Mutational analysis of a nanobody against a lamprey thioredoxin domain

The nanobody covers a surface formed mostly by loops, around the WCGPC motif of a thioredoxin domain-containing protein from lamprey (Petromyzontidae). All structures and effects on binding described here are computed, not measured.

Target sequence: VTFYFSSQSDFDEIKGCAGSRLIILFFTAKWCGPCQQIKEPYHTMAEKEEYNAVFCEVDVDEAADLLSSFGINCMPTFVFFKDGIQLEKLEGGSQGNLRKRIEKYE

Starting nanobody: QVQLQESGGGLVQAGDSLRLSCAASGRTSGINAMGWFRQAPGKEREFVAASDGNNYYADSVKGRFTISRNNAKNTVYLQMNSLKPEDTAVYYCVALARGEDYTDDNPLYIDYWGQGTQVTVSS

Computed backbone of the complex, before any changes:
């Protein structure tokens, strides 16, 4: 299941519900072409439930404050978070790199 | 590499119209999209409108604001009609642009921002 949130309080709720699972934050915007290209593959990964992970989506048009909070300067960017710790920021829209990181951190 | 210059801000009364402009210079061939965010005193920066060939608007401005672009001039405009006191903010131009570095990941960078132009709407 893909979670869509726009504030730090929404993220705090996700952290509370995720337990020790990997949390993935997909930073995106409607006006970002590469973001739109990887969006369906990302949702497909979430729907197949192959990974022990919580798939989140952050639309910067609804959550601009989160750009600075996570130090996001390009899109798409995937932030990997687990047990209260940010593990990595993966910049760009490579499905292969995304899958590799999910498998690494889950 | 991309410099953005806003203009057109000022003090107006509720119900008035105002038109903002933002001109890009520098490495403009890499610009993919342009848009506007705003920040009111004591608030966080919020999205207003953007254009990548299609136009996108925040719900709070739909029907009142219109974004347009002149690609030959690398300029984006924001026509703001029926202004309200809650539209008072510094308006920032933003650009999404390709990076200079070769990559198979193809990200767009969002760290190109103007200095801001003040819009003040009095009741």
């Amino acid at each position: 299941v893909t979670f869509y949130f726009s504030s730090q309080s929404d993220f705090d709720e996700i952290k509370g519900c995720a337990g020790s699972r990997l949390i993935i934050l997909f930073f995106t915007a409607k006006w970002c072409g590469p973001c739109q290209q990887i969006k369906e593959p990302y949702h497909t990964m979430a729907e197949k439930e192959e990974y022990n992970a919580v798939f989140c989506e952050v639309d910067v048009d609804e959550a601009a404050d989160l750009l600075s909070s996570f130090g996001i300067n390009c899109m798409p960017t995937f932030v990997f978070f687990k047990d209260g710790i940010q593990l990595e920021k993966l910049e760009g829209g490579s499905q292969g790199n995304l899958r590799k990181r999910i498998e690494k951190y889950e | 590499q991309v410099q953005l210059q806003e203009s057109g801000g000022g003090l107006v009364q509720a119900g008035d119209s105002l038109r903002l402009s933002c001109a890009a210079s520098g490495r403009t061939s890499g610009i993919n999209a342009m848009g506007w965010f705003r920040q009111a005193p004591g608030k966080e920066r919020e999205f207003v409108a953007a254009s990548d060939g299609n136009n996108y608007y925040a719900d709070s401005v739909k029907g009142r604001f219109t974004i347009s672009r002149n690609n030959a001039k690398n300029t984006v405009y924001l026509q703001m009609n029926s202004l309200k006191p809650e539209d008072t903010a510094v308006y920032y131009c933003v650009a999404l642009a390709r990076g200079e570095d070769y990559t198979d990941d193809n990200p767009l960078y969002i760290d190109y921002w103007g200095q801001g132009t003040q819009v003040t709407v009095s009741s």

Numbering is sequential along each chain and follows no antibody scheme. At the start, target W31 sits among nanobody A33, F37, F47, A50, Y56, V94 and L96, while CDR3 forms backbone hydrogen bonds with target N73, M75 and G93. Mutated residues always belong to the nanobody, and the residues they contact to the target.

1. Y56->F/D105->Y alters a CDR2 tyrosine lying against target K30 and W31, and a CDR3 aspartate that touches G92 and hydrogen-bonds to G93 and N97. The variant is predicted to bind far more weakly than the starting design. No reliable pose emerges, so the cause cannot be traced.

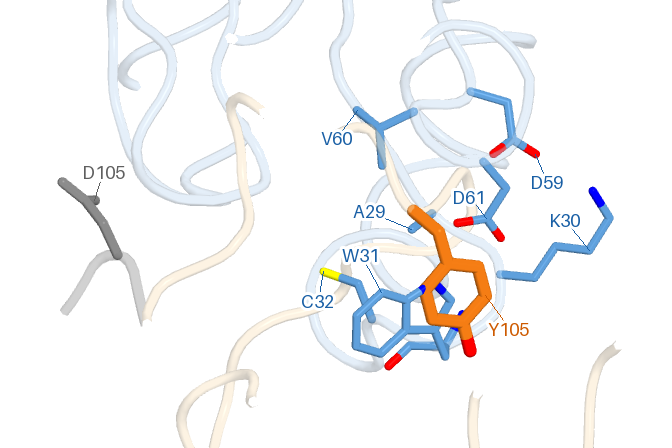
D105->Y is laid onto the earlier pose with target K30, W31 and D61 drawn; in all close-ups the old side chain is gray, the new one orange and the target blue. Only one of the repeated predictions is pictured each time, with dashes for its possible hydrogen bonds; a bond that most other predictions lack is treated as absent in the text.

2. In D52->W/Y109->F, the CDR2 aspartate only grazes target W31, and the CDR3 tyrosine rests on N73 and C74. The pair greatly underperforms the start in silico. The complex is not modelled with confidence, although tryptophan may be too bulky beside W31.

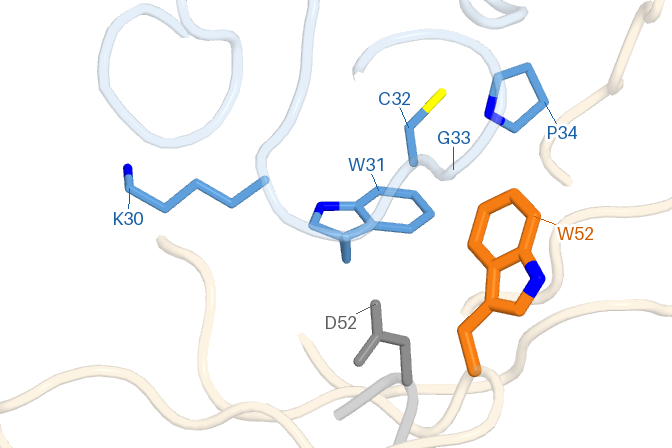
D52->W is shown beside target K30, W31 and C32.

3. D52->F/Y56->W/N106->S changes both CDR2 positions near target W31, along with a CDR3 asparagine that brushes P34. Binding is predicted to be severely impaired. Crowding by the larger rings is plausible, but there is no dependable pose to confirm it.

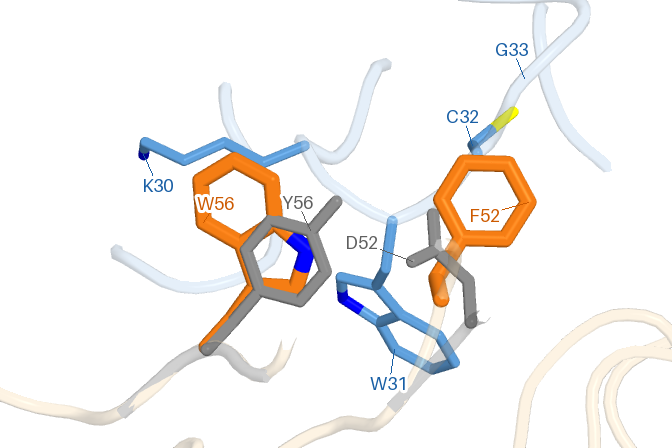
Y56->W and D52->F are laid onto the earlier pose near target K30 and W31.

4. D52->N/Y102->A/L108->V combines two residues making little or no contact with a leucine that packs against target C32 and P34 and pairs with the M75 backbone. The combination is computed to be highly unfavorable. Its pose is too uncertain to explain the loss, and the start remains the running best.

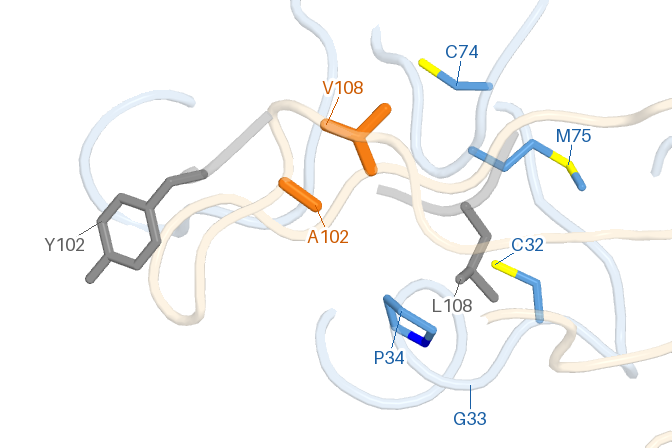
L108->V and Y102->A are laid onto the earlier pose with target C32, P34 and M75.

5. I110->T/D111->L replaces an isoleucine that touches target W31, L67 and M75 and bonds to the N73 backbone, and an aspartate resting on N73. This variant outperforms the start in silico and becomes the running best. The pose shifts: L111 now contacts W31 and takes over the N73 bond, leaving T110 at the margin. Nanobody Y109 inherits the backbone bond to target M75, P107 replaces D105 as the backbone partner of target G93, and N106 hydrogen-bonds to the same loop. Moving the hydrophobic side chain one place along probably favors this new register of CDR3.

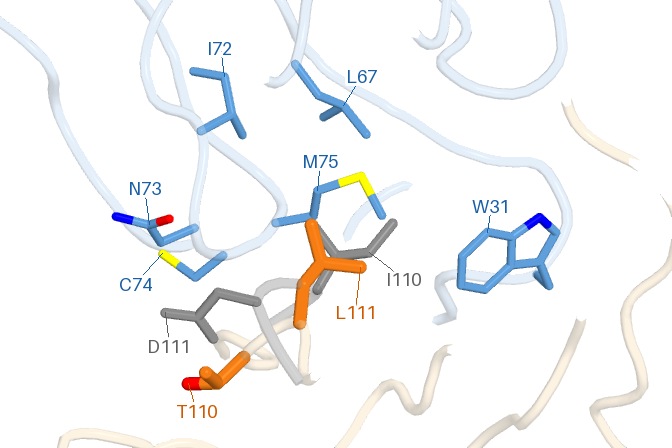
I110->T and D111->L are shown with target W31, N73 and C74, the old binder laid onto the new pose.

6. A33->D/N106->T/Y109->V changes a CDR1 alanine against target W31, the asparagine bonded to the backbone of E91, G93 and S94, and the tyrosine now on P34. Predicted binding is weaker than for variant 5. D33 and V109 keep their partners, whereas T106 packs without hydrogen bonds. Either that loss or the new charge beside W31 could be responsible.

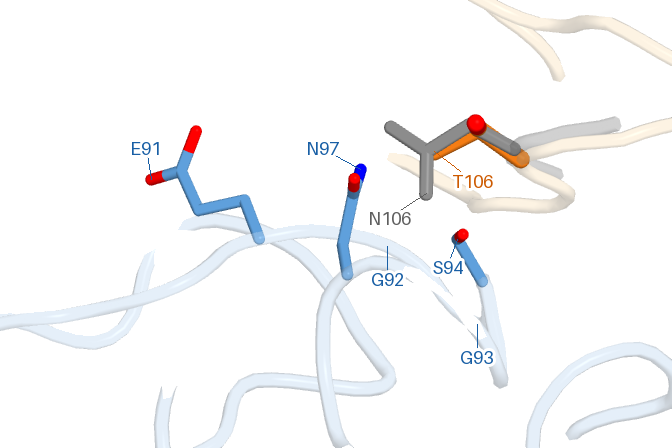
N106->T is shown against target E91, G93 and S94.

7. L96->M/P107->M/L111->S alters three CDR3 contacts: L96 with target W31, C32 and M75, P107 with P34 and G93, and L111 with W31 and N73. The variant underperforms badly in silico and yields no trustworthy pose. Losing both a rigid proline and a hydrophobic anchor may unsettle the loop.

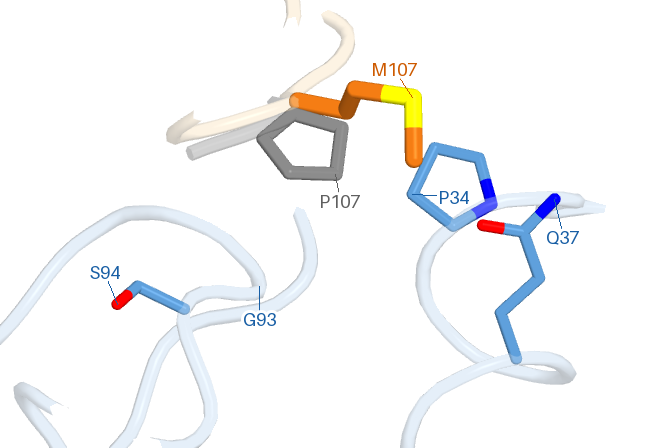
P107->M is shown near target P34 and G93.

8. D52->L/Y109->M exchanges the aspartate now packed against target W31 and the tyrosine covering P34. Predicted binding is essentially unchanged, so variant 5 is retained. Both contacts and the M75 backbone bond persist, and nanobody L108 reaches target E91 and G92. Position 109 apparently needs no aromatic ring.

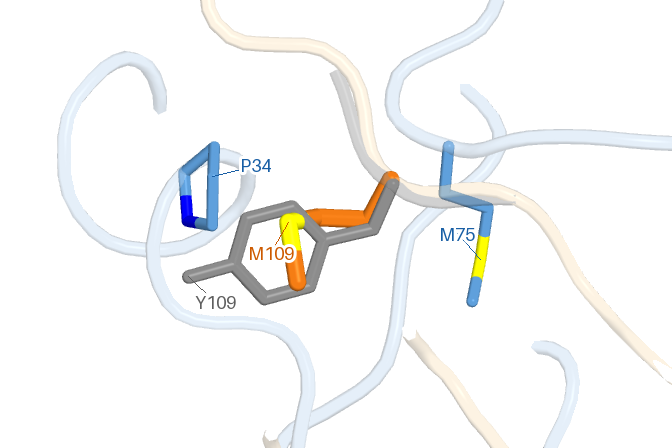
Y109->M is shown with target P34 and M75.

9. L96->P/P107->L replaces the leucine spanning target W31, C32 and M75 and the proline on P34 and G93. These mutations are computed to be strongly unfavorable. P96 reaches only W31, and L107 keeps its bond to G93 but no longer packs there. Nanobody D101 also approaches target E91, so charge repulsion may compound the poorer fit.

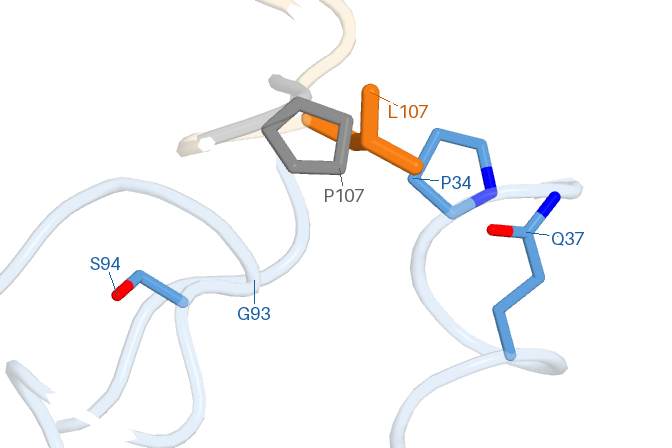
P107->L is shown beside target P34, Q37 and G93.

10. D52->N/L108->I/Y109->L changes side chains that contact target W31, C74 and P34, respectively. The variant is predicted to bind more tightly and becomes the running best. N52 adds a hydrogen bond to the W31 backbone, I108 extends to E91 and G92, and L109 preserves the tyrosine's contacts, although nanobody L111 leaves W31. An amide can donate a hydrogen bond where a carboxylate cannot, which may help, but so may the broader packing at 108.

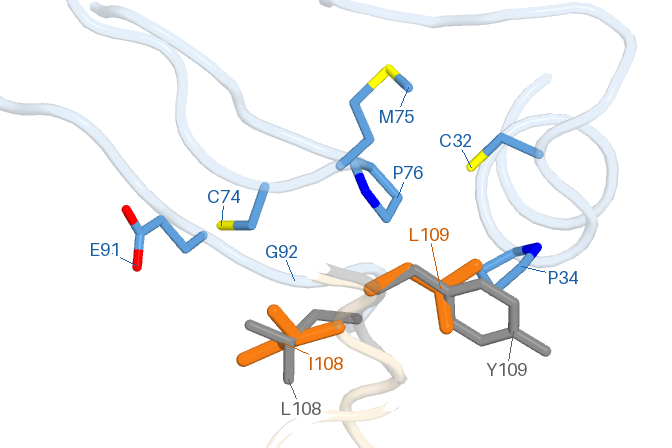
L108->I and Y109->L are shown among target P34, C74, E91 and G92.

11. L96->S/L109->I substitutes the leucine on target W31, C32 and M75 and the leucine on P34. Against variant 10, it is predicted to impair binding greatly. I109 gains contacts, but S96 scarcely reaches W31, and nanobody A33, F37 and V94 lose hold of it too. A small polar residue at 96 probably cannot maintain the pocket around the indole ring.

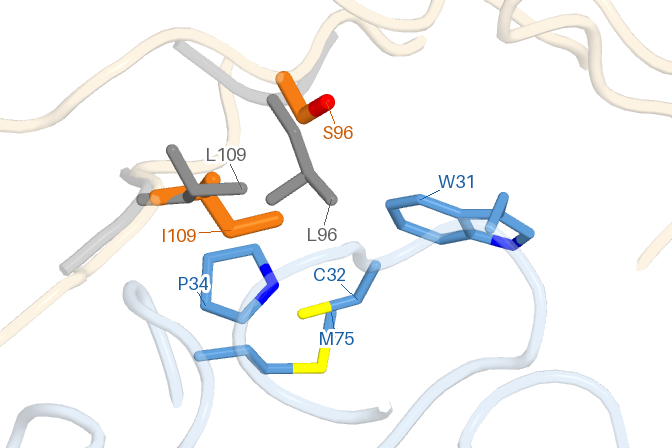
L109->I and L96->S are shown with target W31, C32, P34 and M75.

12. L109->S/L111->P replaces the leucine on target P34 and another that contacts L67 and M75 and bonds to the N73 backbone. Computed binding is much weaker. S109 keeps the M75 backbone bond but leaves P34, while P111 only skims N73 and C74. Proline has no backbone NH to donate, which may explain the missing N73 bond, and the lost hydrophobic packing probably adds to the cost.

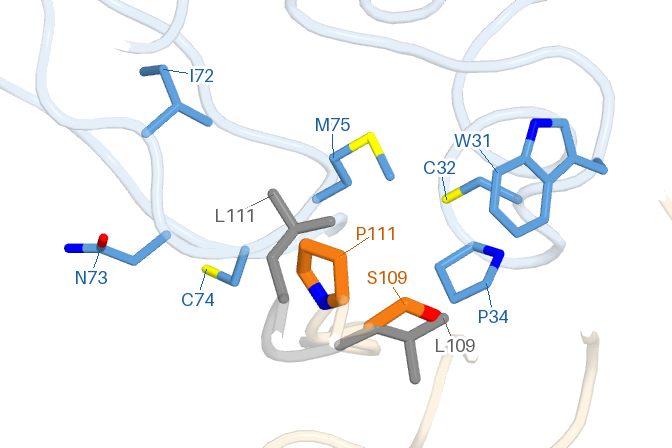
L109->S and L111->P are shown with target P34, N73 and M75.

13. L96->N/L109->Q puts amides in place of the leucines that cover target W31 and P34. The result is computed to be very unfavorable. N96 merely brushes P34, Q109 loses the M75 backbone bond, and nanobody A33 and V94 part from target W31. Roughly similar size seems insufficient where the surface is nonpolar.

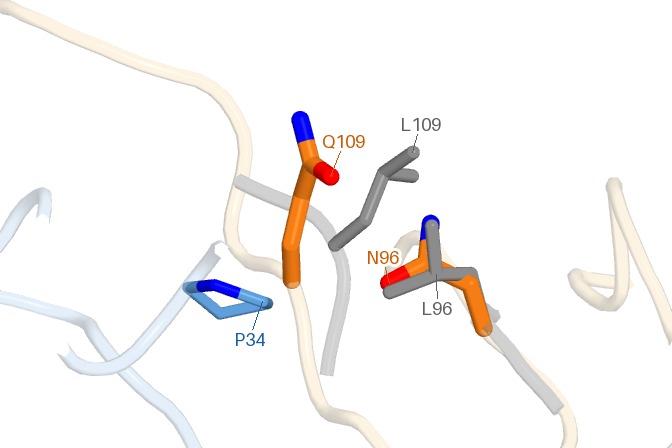
L109->Q and L96->N are shown with target P34, the old binder laid onto the new pose.

14. Y56->L/L96->W changes two neighbors of target W31, the first also touching K30 and the second C32 and M75. This variant falls far short of the running best in silico. L56 trades W31 for D61, W96 touches only W31, and nanobody A33, F37 and V94 lose that residue. An oversized side chain may disrupt the pocket as a small one does, though the missing tyrosine could also matter.

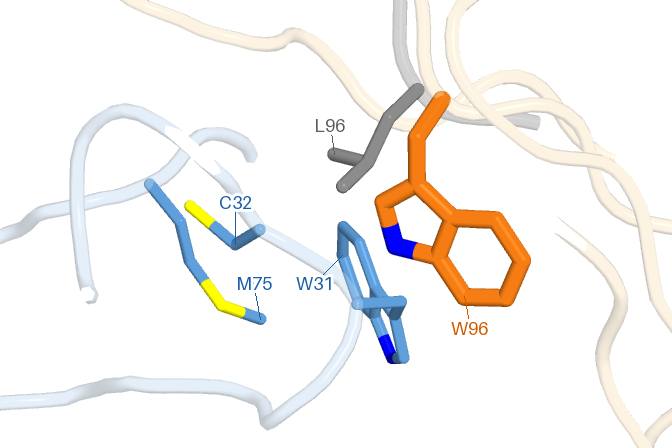
L96->W is shown against target W31, C32 and M75.

15. N52->K/N106->T replaces two asparagines that hydrogen-bond to the target backbone, the first at W31 and the second at G93 and S94. The pair is predicted to impair binding. Both new residues still pack in place but form none of those bonds, suggesting that contact alone is not enough.

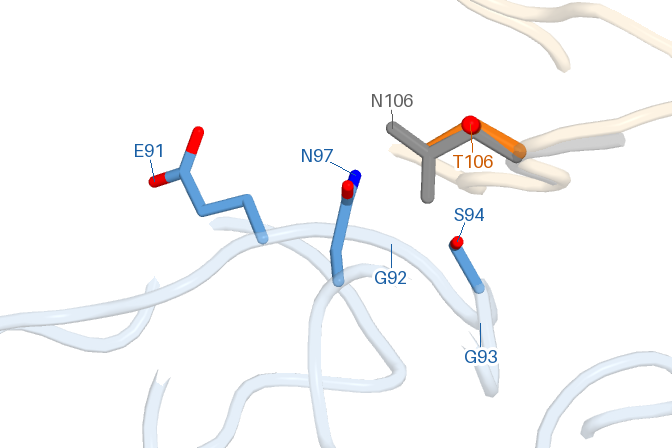
N106->T is shown beside target G92, G93 and S94.

16. G30->A/I108->V alters a CDR1 glycine with no lasting contact and the isoleucine on target C74, E91 and G92. The computed effect is neutral, and variant 10 stays the running best. V108 keeps C74 and G92 but not E91, and nanobody L111 leaves target M75, so both lost contacts appear dispensable.

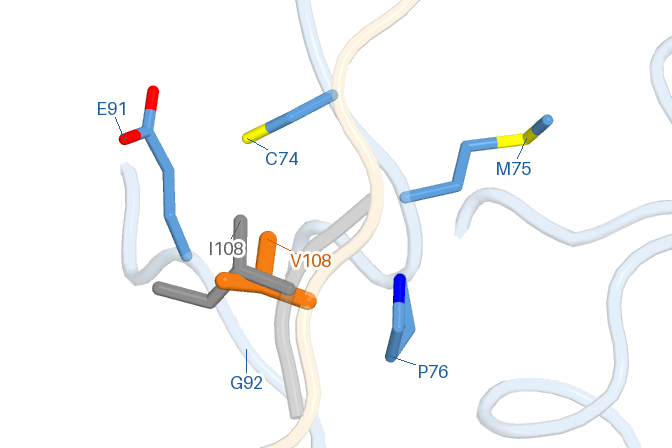
I108->V is shown with target C74, E91 and G92.

17. N52->V/N106->Q again changes the asparagines bonded to target W31 and to G93 and S94. The variant underperforms in silico. V52 packs without a hydrogen bond, and Q106 bonds to E91 and S94 but misses G93. The longer amide may fit this loop less well, although the loss at 52 could equally account for the result.

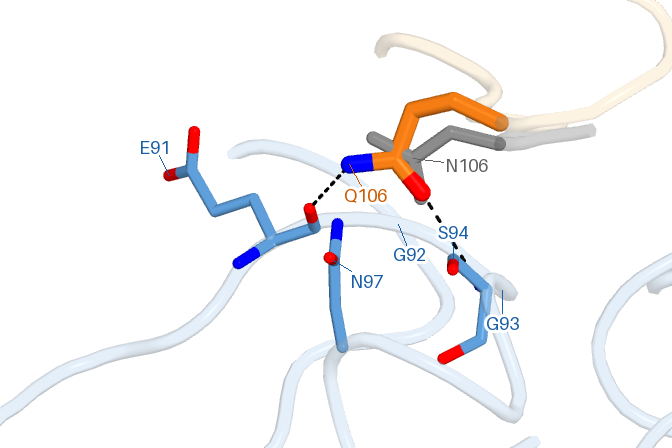
N106->Q is shown against target E91, G93 and S94.

18. G99->A/T110->S involves a CDR3 glycine with no stable contact and a threonine at the edge of target N73 and C74. The mutations are predicted to improve binding and are carried forward. Neither gains a contact, and nanobody L111 loses target M75, so the contacts do not explain the improvement.

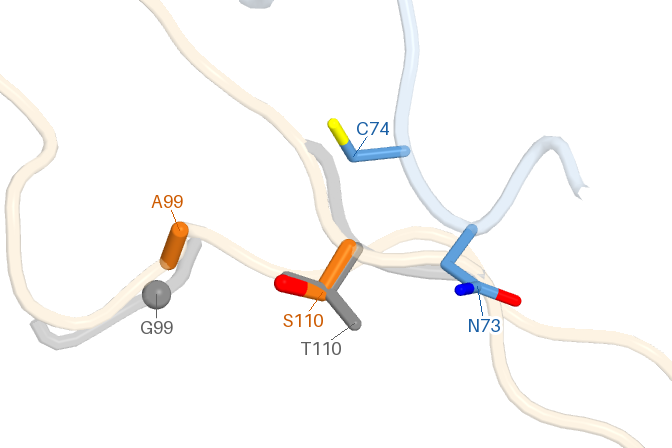
T110->S and G99->A are shown with target N73 and C74.

19. P107->G/L109->G removes two side chains that cover target P34. Binding is predicted to be far weaker than for variant 18. The glycines retain their backbone bonds to G93 and M75 but lose all packing, and nanobody N106 loses its bond to G93. Backbone pairing alone seems inadequate, and the added flexibility may make the loop costlier to order.

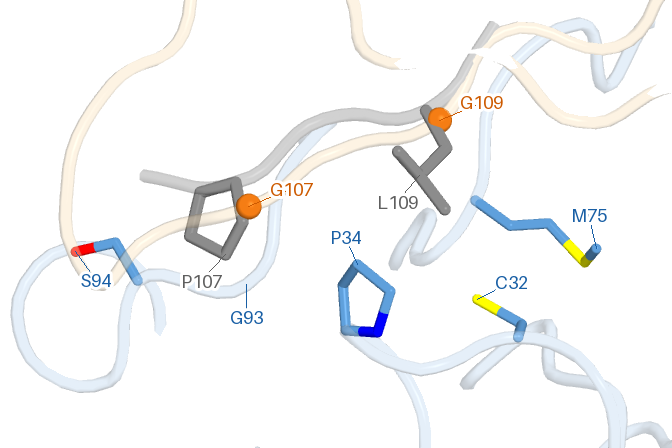
P107->G and L109->G are shown with target P34, M75 and G93.

The best design overall is variant 18, which is predicted to bind far more tightly than the start and has a confidently modelled interface. It accumulates the changes of variants 5, 10 and 18, amounting to D52->N/G99->A/L108->I/Y109->L/I110->S/D111->L.

Final nanobody: QVQLQESGGGLVQAGDSLRLSCAASGRTSGINAMGWFRQAPGKEREFVAASNGNNYYADSVKGRFTISRNNAKNTVYLQMNSLKPEDTAVYYCVALARAEDYTDDNPILSLYWGQGTQVTVSS

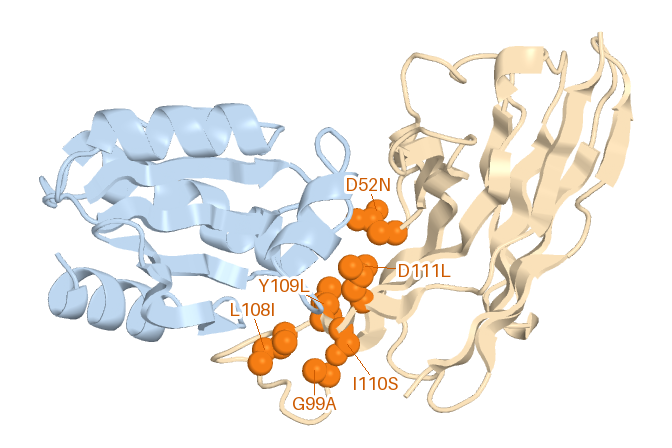
The final complex is shown with the target pale blue, the nanobody pale orange and the side chains that differ from the start as orange spheres.

The predictions favor a binder that encloses target W31 in a nonpolar pocket, here built from nanobody A33, F37, F47, A50, Y56, V94 and L96, with N52 bonding to the tryptophan's backbone. They also favor a CDR3 whose backbone pairs with target G93, M75 and N73 through positions 107, 109 and 111. The preferred side chains along this stretch are asparagine at 106, proline at 107, isoleucine or valine at 108, a sizeable hydrophobic residue such as leucine at 109, a small polar one at 110 and leucine at 111.

Because every variant carries several mutations, these individual preferences remain inferences. With that caveat, the predictions argue against replacing nanobody L96, giving up the asparagines at 52 and 106, stripping the nonpolar cover from target P34, or placing serine or proline at nanobody position 111.